# Side-chain swaps in a minibinder against a Desulfuromonadia antitoxin-domain protein

The binder covered a mostly helical surface of the target: a hydrophobic patch near the end of the chain and a neighbouring helix and loop, edged by tyrosines and glutamates. The target was an antitoxin Xre/MbcA/ParS-like toxin-binding domain-containing protein from Desulfuromonadia.

Target sequence, possibly one domain of the protein: MSSTALAEILGVEDQQQLPRTIVLNGLDYSAIERLAELYDLKISEFCNLLPVSQKTLERHKEKRLGIDLADHLVLLGGVYERALEVMETREYALNWLKTPNYAFSYTRPLDLLRTFAGGADVLDELGRIQHGIFV

Starting minibinder, 65 residues: SKEEDIKEFKEQAKRLTQLALVRPDKKKLIKLFKKTSKKFLKKYPKEGKKIVEEAAEEFEKALKQ

Co-folded model of the target and the binder:
């Protein structure tokens, strides 16, 4: 999946302008809906990956998402895109994200995505898989 | 060093074991496990034998799930 696919997921015109778009305008609520669909999660399950409650999000459905939440959605989009690249299919990418993993003390990679540090750990392991196994 | 090579082998074997749990493409994973093990055993034919046998046991368990 190319870098333009992340822009489409997040509802922005140009991925190179993504930092500016987030700062000036935020992201549309539909980015949450698209990411939940990509992850094959109900909105309630997807909200567990965010630092806000589903109720909080629903009250702001007509508003643009603020910078912190938008940055988190960028992380989730990037992780999905990277997992798809490494695992080759959506089925394998989602299976990997949702399966307890030795590298994360038998925690699901998905469950680490609530924090940026956890997201970085997941991205690092995907890099090790790509270069250590599929190269 | 020998210690670094052992660590790298063990980490690679664990990653292959984890992938065996999440991907149905068992033939590719088996081929890669054999290649990685053969390379390691060529460098450490005596000490590496037990290490590879233990890793293979875990990998084979994952393949059967």
């Amino acid at each position: 999946m190319s870098s333009t696919a992340l822009a489409e997921i997040l509802g922005v015109e140009d991925q190179q302008q993504l930092p500016r778009t987030i700062v000036l305008n935020g992201l549309d609520y539909s980015a949450i809906e698209r990411l939940a669909e990509l992850y094959d999660l109900k909105i309630s399950e997807f909200c567990n990956l965010l630092p806000v409650s589903q109720k909080t999000l629903e009250r702001h459905k007509e508003k643009r998402l603020g910078i912190d939440l938008a940055d988190h959605l960028v992380l989730l989009g990037g992780v999905y895109e990277r997992a798809l690249e490494v695992m080759e299919t959506r089925e394998y990418a989602l299976n990997w994200l949702k399966t307890p993993n030795y590298a994360f003390s038998y925690t699901r990679p998905l469950d680490l995505l609530r924090t940026f540090a956890g997201g970085a750990d997941v991205l690092d392991e995907l890099g090790r898989i790509q270069h250590g196994i599929f190269v | 060093s020998k210690e670094e090579d052992i660590k790298e082998f063990k980490e690679q074997a664990k990653r292959l074991t984890q992938l065996a749990l999440v991907r149905p493409d068992k033939k590719k994973l088996i081929k890669l496990f054999k290649k990685t093990s053969k390379k390691f055993l060529k460098k450490y034919p005596k000490e590496g034998k037990k290490i590879v046998e233990e890793a293979a046991e875990e990998f084979e368990k994952a393949l059967k799930q």

All structures and binding effects came from model predictions, and experiments might show otherwise. Each mutant was built on and compared with the current lead, initially the starting design. Every swap was in the binder, and residues numbered above 65 belong to the target.

## Mutant 1: positions 14 and 23

Given threonine in place of Lys14 and isoleucine in place of Arg23, the model expected diminished binding. Lys14, on helix 1, had hydrogen-bonded to target Tyr102. Arg23, in the following loop, had formed a salt bridge with Glu88 and rested against Tyr92 and Phe134. The mutant could not be placed reliably, and neither swap could be blamed alone.

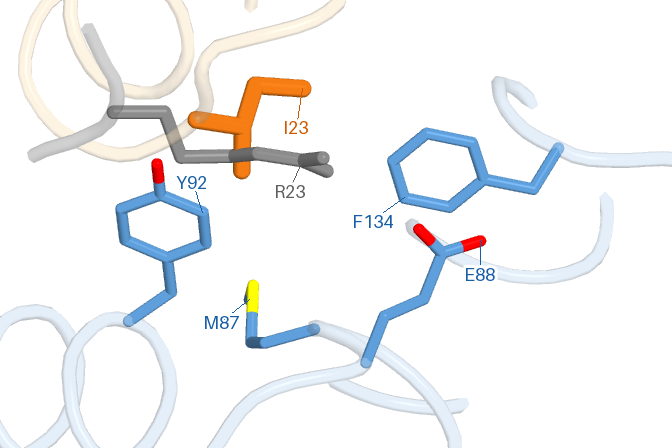
Isoleucine (orange) in place of Arg23 (gray), with target Met87, Glu88, Tyr92 and Phe134 in blue. The close-ups each come from a single predicted structure, whose polar contacts are dashed; a bond that most other predictions lack is treated as absent in the text.

## Mutant 2: positions 14 and 23

In terms of predicted binding, isoleucine in place of Lys14 with tryptophan in place of Arg23 was a step backward. No trustworthy pose emerged. Both swaps removed a positive charge, and tryptophan could not supply the salt bridge to target Glu88, a plausible part of the cost.

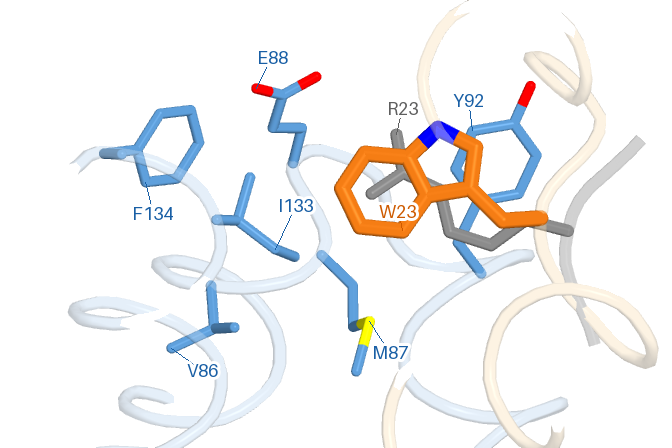
Tryptophan in place of Arg23, with target Met87, Glu88, Tyr92 and Phe134.

## Mutant 3: position 22

Predicted affinity with tyrosine in place of Val22: reduced. Valine, at the end of helix 1, had nestled against target Asn95, Trp96 and Thr99. The mutant's placement was uncertain, but the site may have been too shallow for an aromatic ring.

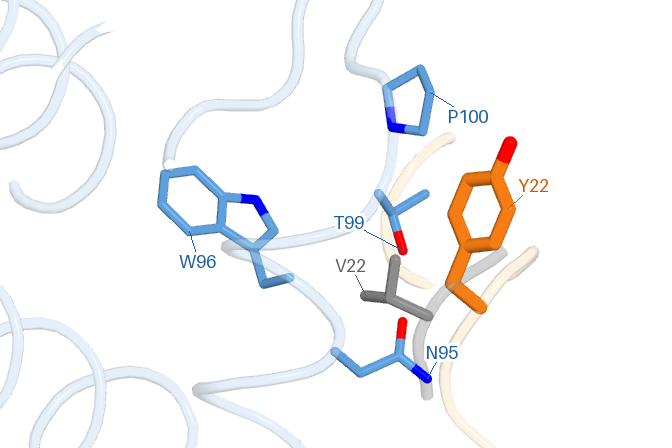
Tyrosine in place of Val22, with target Asn95, Trp96, Thr99 and Pro100.

## Mutant 4: position 32

The swap here was tyrosine in place of Leu32, and predicted binding improved. From helix 2, leucine had touched target Ile133, whereas tyrosine also reached Phe134, probably covering the hydrophobic patch more fully. Binder Lys28 gained a salt bridge to Glu88, while Leu19 lost contact with Ile133. This mutant became the current lead.

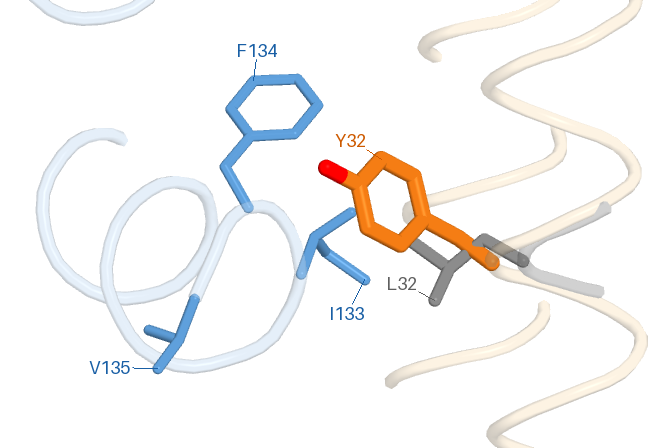
Tyrosine in place of Leu32, with target Ile133, Phe134 and Val135.

## Mutant 5: position 24

Lysine in place of Pro24, against the current lead: predicted far better. Proline had simply leaned on target Tyr92. Lysine kept that contact, hydrogen-bonded to Tyr92 through its backbone and formed a salt bridge with Glu91. The backbone of binder Asp25 also bonded to Tyr92, Arg23 bonded to the Met87 backbone, and Gln12 met Ile133.

Proline restricts the backbone and lacks an amide hydrogen, so its removal may have let the loop settle onto the target. The swap was carried forward.

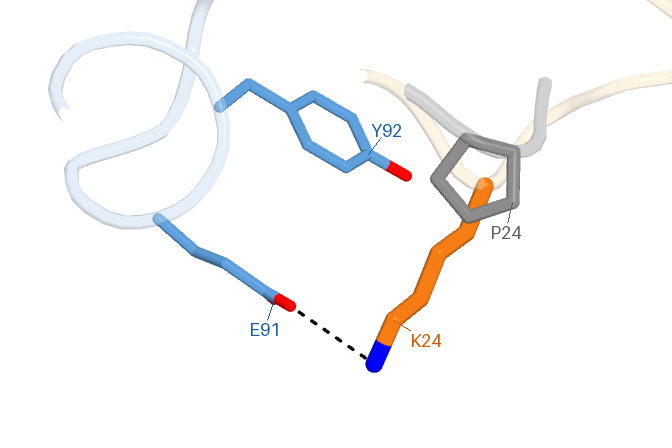
Lysine in place of Pro24, with target Glu91 and Tyr92.

## Mutant 6: position 32

The modelled complex suggested that phenylalanine in place of Tyr32 left binding about the same. The ring still covered target Ile133 and Phe134, implying that the hydroxyl mattered little. Binder Leu19 regained Ile133, while Lys35 lost a hydrogen bond to the Val135 backbone. The current lead kept tyrosine.

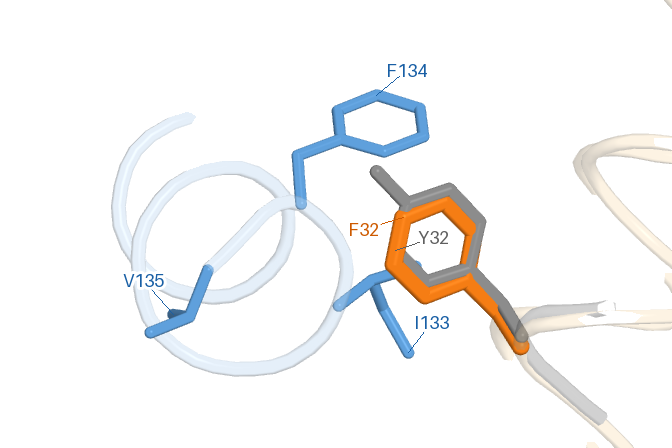
Phenylalanine in place of Tyr32, with target Ile133, Phe134 and Val135.

## Mutant 7: positions 12 and 24

Given asparagine in place of Gln12 and aspartate in place of Lys24, the model expected improved binding. On helix 1, the shorter Asn12 stayed against target Gly132 and Ile133 but lost the hydrogen bond to the Gly132 backbone. Asp24 gave up the Glu91 salt bridge and bonded to Tyr92 through its side chain instead of its backbone. Binder Arg15 gained contact with Ile129.

Neither swap could be credited separately, though the Glu91 pairing appeared dispensable. Both entered the current lead.

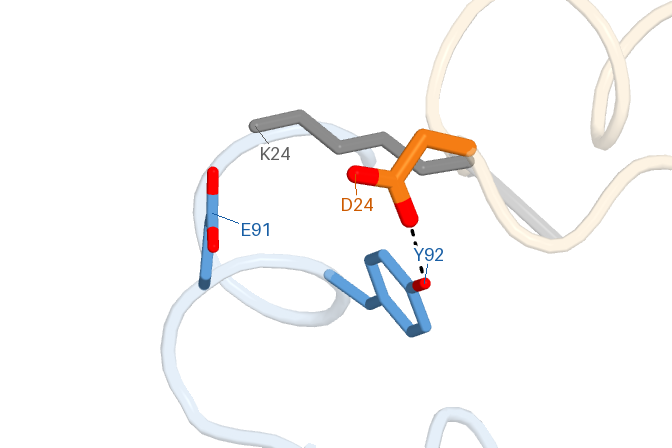
Aspartate in place of Lys24, with target Glu91 and Tyr92.

## Mutant 8: position 25

For predicted binding, glutamate in place of Asp25 was a large step backward. Both acids sat against target Tyr92 and near the like-charged Glu88, but glutamate lost the backbone hydrogen bond to Tyr92. Binder Asp24 also let go of Tyr92, and Arg23 lost its bond to Met87 while gaining contact with Phe134. With charge unchanged, the extra length probably unsettled the loop.

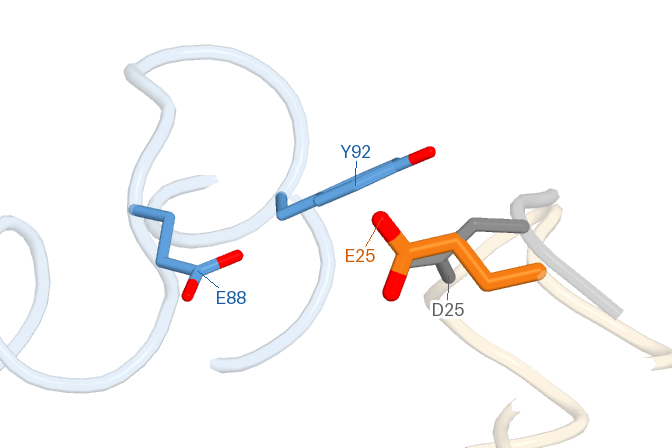
Glutamate in place of Asp25, with target Glu88 and Tyr92.

## Mutant 9: position 15

Computed affinity with threonine in place of Arg15: greatly reduced. From helix 1, arginine had formed a salt bridge with target Glu125 and lain along Ile129, Ile133 and the like-charged Arg128. Threonine kept only Ile129, apparently lacking both the reach and the charge. Binder Gln18 also lost contact with Tyr102, and Leu19 with Ile129.

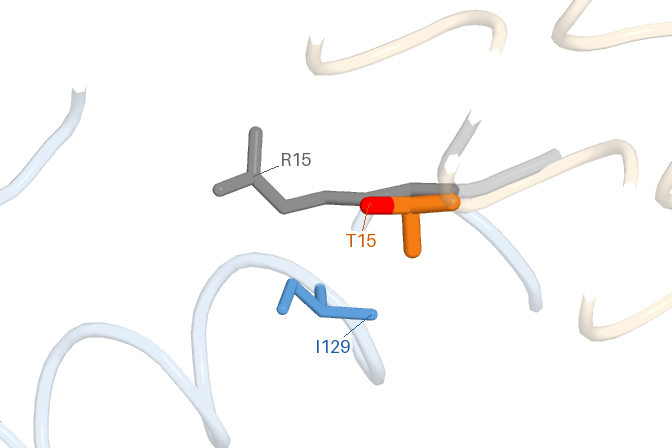
Threonine in place of Arg15, with target Ile129 and the old binder laid onto the new pose.

## Mutant 10: position 23

This mutant carried serine in place of Arg23, and predicted binding worsened sharply. Serine only grazed target Tyr92, losing the Glu88 salt bridge and the bond to the Met87 backbone. Hydrogen bonds from binder Val22 to Asn95 and from Asp24 to Tyr92 also went, suggesting that arginine had braced its neighbours.

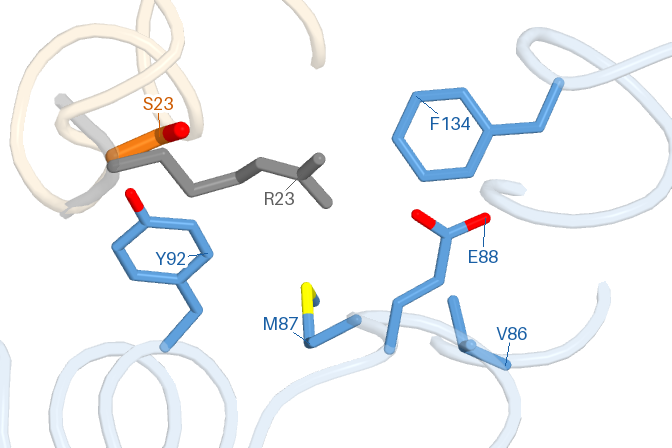
Serine in place of Arg23, with target Met87, Glu88, Tyr92 and Phe134.

## Mutant 11: position 14

Phenylalanine in place of Lys14, against the current lead: predicted worse. Either side chain rested on target Tyr102, but binder Gln18 lost its hydrogen bond to the Pro100 backbone and its contact with Asn101, and Asn12 left Ile133. The rigid ring may have nudged helix 1 out of position.

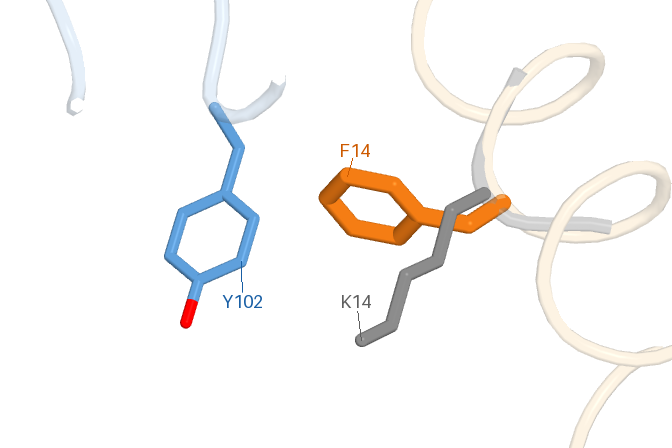
Phenylalanine in place of Lys14, with target Tyr102.

## Mutant 12: position 16

The model suggested that isoleucine in place of Leu16 loosened binding. Both residues touched target Ile133 from helix 1, so the contacts did not explain the result. Isoleucine branches nearer the backbone and may have suited the helix less well.

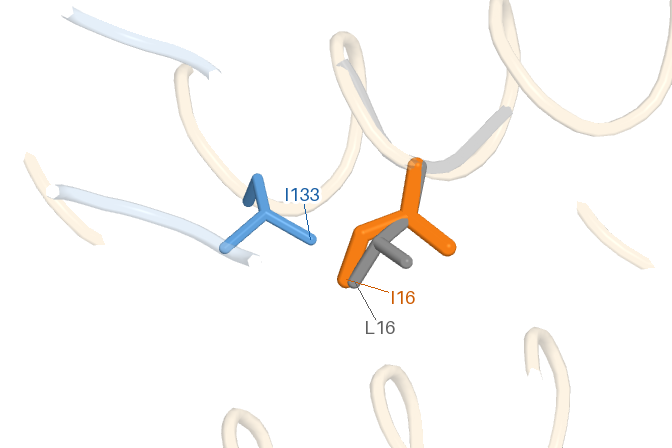
Isoleucine in place of Leu16, with target Ile133.

## Mutant 13: position 56

Given isoleucine in place of Ala56, the model expected essentially unaltered binding. Neither side chain at this helix 3 position made lasting contact with the target, which probably explained the indifference. Alanine stayed.

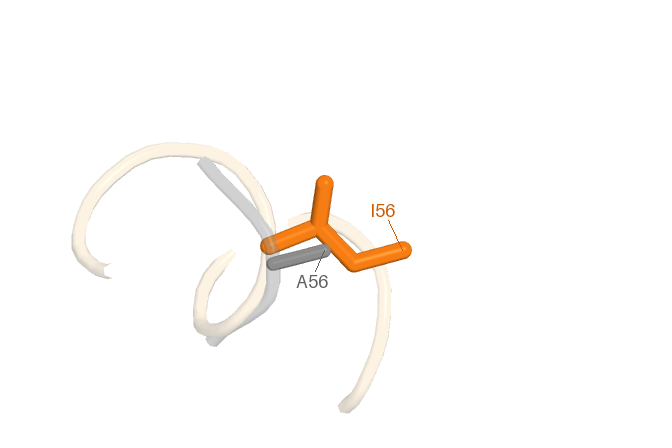
Isoleucine in place of Ala56, with no target residue near enough to draw.

## Mutant 14: positions 15 and 16

In terms of predicted binding, asparagine in place of Arg15 with tryptophan in place of Leu16 fell far behind the current lead. The model found no dependable pose. Asparagine could not reproduce the salt bridge to target Glu125, and tryptophan may have crowded Ile133, but their effects could not be separated.

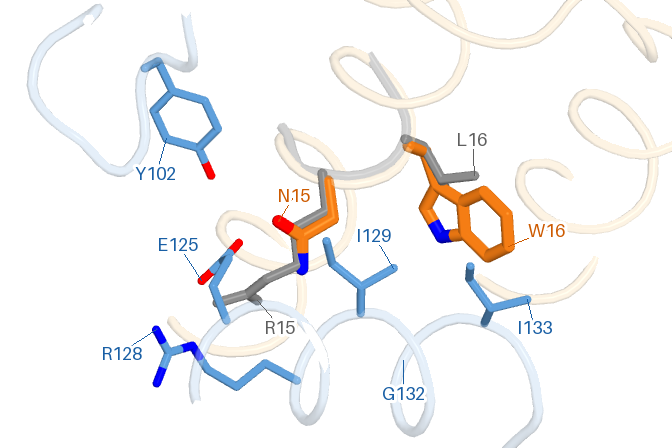
Asparagine in place of Arg15 and tryptophan in place of Leu16, with target Glu125, Arg128, Ile129 and Ile133.

## Mutant 15: position 22

Predicted affinity with phenylalanine in place of Val22: much reduced. The ring still touched target Asn95, Trp96 and Thr99 and reached Tyr92 too, but the backbone hydrogen bond to Asn95 disappeared. Binder Asp24 no longer lay against Tyr92, nor Leu19 against Ile129. As with tyrosine here, excess bulk was a likely cause.

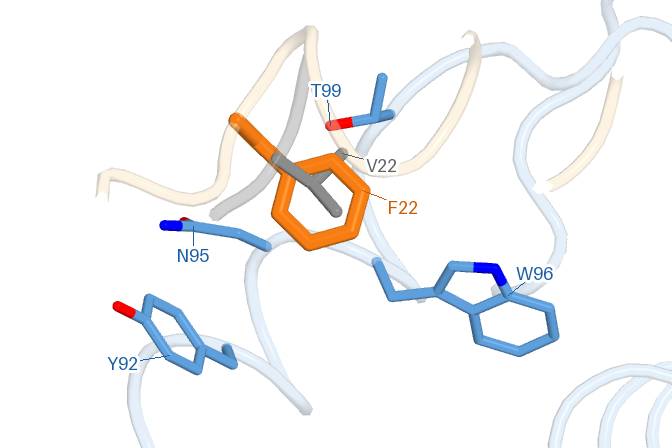
Phenylalanine in place of Val22, with target Tyr92, Asn95, Trp96 and Thr99.

## Mutant 16: position 15

The swap was histidine in place of Arg15, and modelled binding worsened. Histidine remained against target Arg128, Ile129 and Ile133 and added a backbone bond to Tyr102, but the Glu125 salt bridge became a hydrogen bond. Binder Glu11 paired with Arg128 while nearing the like-charged Glu125; Leu19 lost Ile129, and Lys35 its bond to Val135. The retained packing may explain why histidine cost less than threonine.

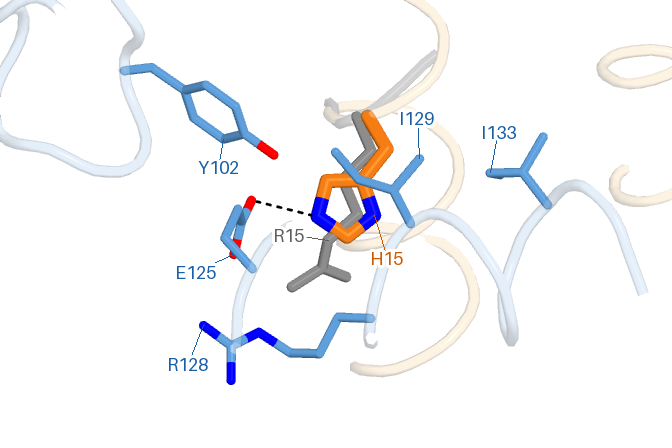
Histidine in place of Arg15, with target Tyr102, Glu125, Arg128, Ile129 and Ile133.

## Mutant 17: positions 18 and 25

Leucine in place of Gln18 plus isoleucine in place of Asp25, against the current lead: predicted far worse. Gln18, on helix 1, had hydrogen-bonded to the target's Pro100 backbone, which a leucine side chain cannot do. Isoleucine may also have disturbed the loop at Tyr92. Without a credible pose or either swap made alone, the cause stayed unresolved.

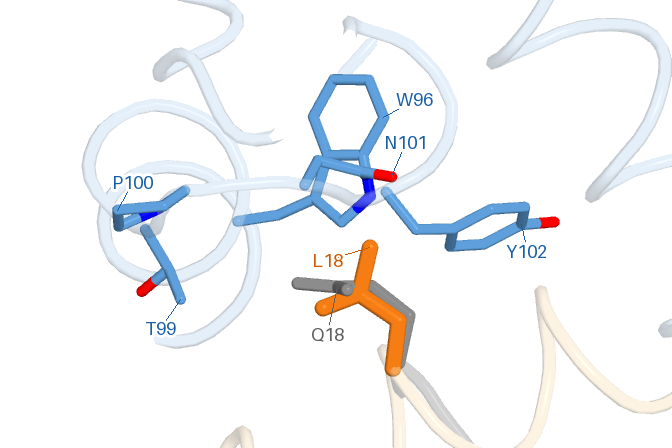
Leucine in place of Gln18, laid onto the earlier design's pose, with target Pro100, Asn101 and Tyr102.

## Mutant 18: position 23

The modelled complex suggested that isoleucine in place of Arg23 greatly loosened binding. Isoleucine kept contact with target Tyr92 but lost the Glu88 salt bridge and the Met87 hydrogen bond, and binder Asp24 came away from Tyr92. Hydrophobic contact alone seemed unable to replace arginine's polar anchoring.

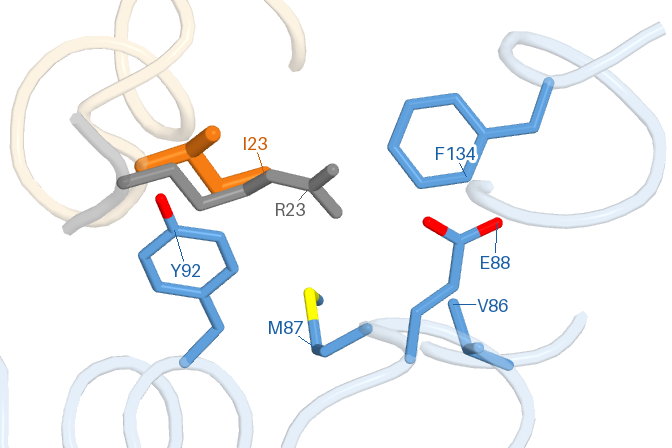
Isoleucine in place of Arg23, with target Met87, Glu88, Tyr92 and Phe134.

## The best design and what the target wants

Mutant 7 ranked best, with predicted binding far better than the start. It carried asparagine in place of Gln12, aspartate in place of Pro24 and tyrosine in place of Leu32.

Final sequence: SKEEDIKEFKENAKRLTQLALVRDDKKKLIKYFKKTSKKFLKKYPKEGKKIVEEAAEEFEKALKQ

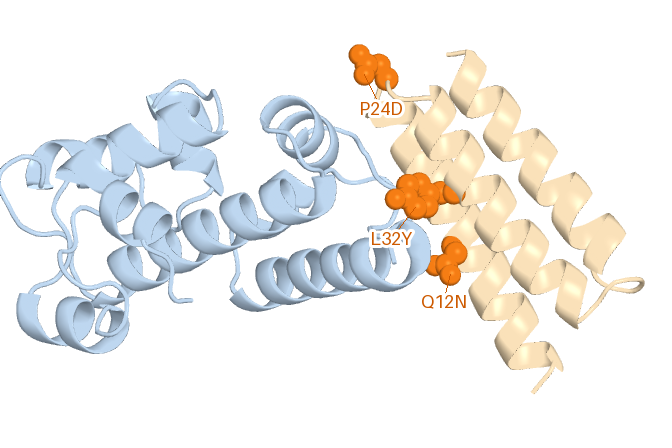
The final complex, with the target pale blue, the binder pale orange and side chains that differ from the start as orange spheres.

The predictions favored arginines at binder positions 15 and 23, paired with target Glu125 and Glu88. Over the hydrophobic patch at Ile133 and Phe134, they preferred leucine to isoleucine at 16 and an aromatic ring, tyrosine or phenylalanine, at 32. Binder Leu19 also covered that patch but was never varied, and the polar Gln18, bonded to Pro100, was never swapped alone. Around target Tyr92 and Asn95, they favored compact valine at 22, aspartate at 25, and lysine or aspartate over proline at 24, the aspartate tested only alongside Asn12.

The predictions argued against replacing either arginine, putting aromatic rings at 14 or 22, or lengthening the acid at 25. Several such swaps kept their own packing while their neighbours lost hydrogen bonds or contacts, so the favored side chains were those that also left the surrounding interface seated.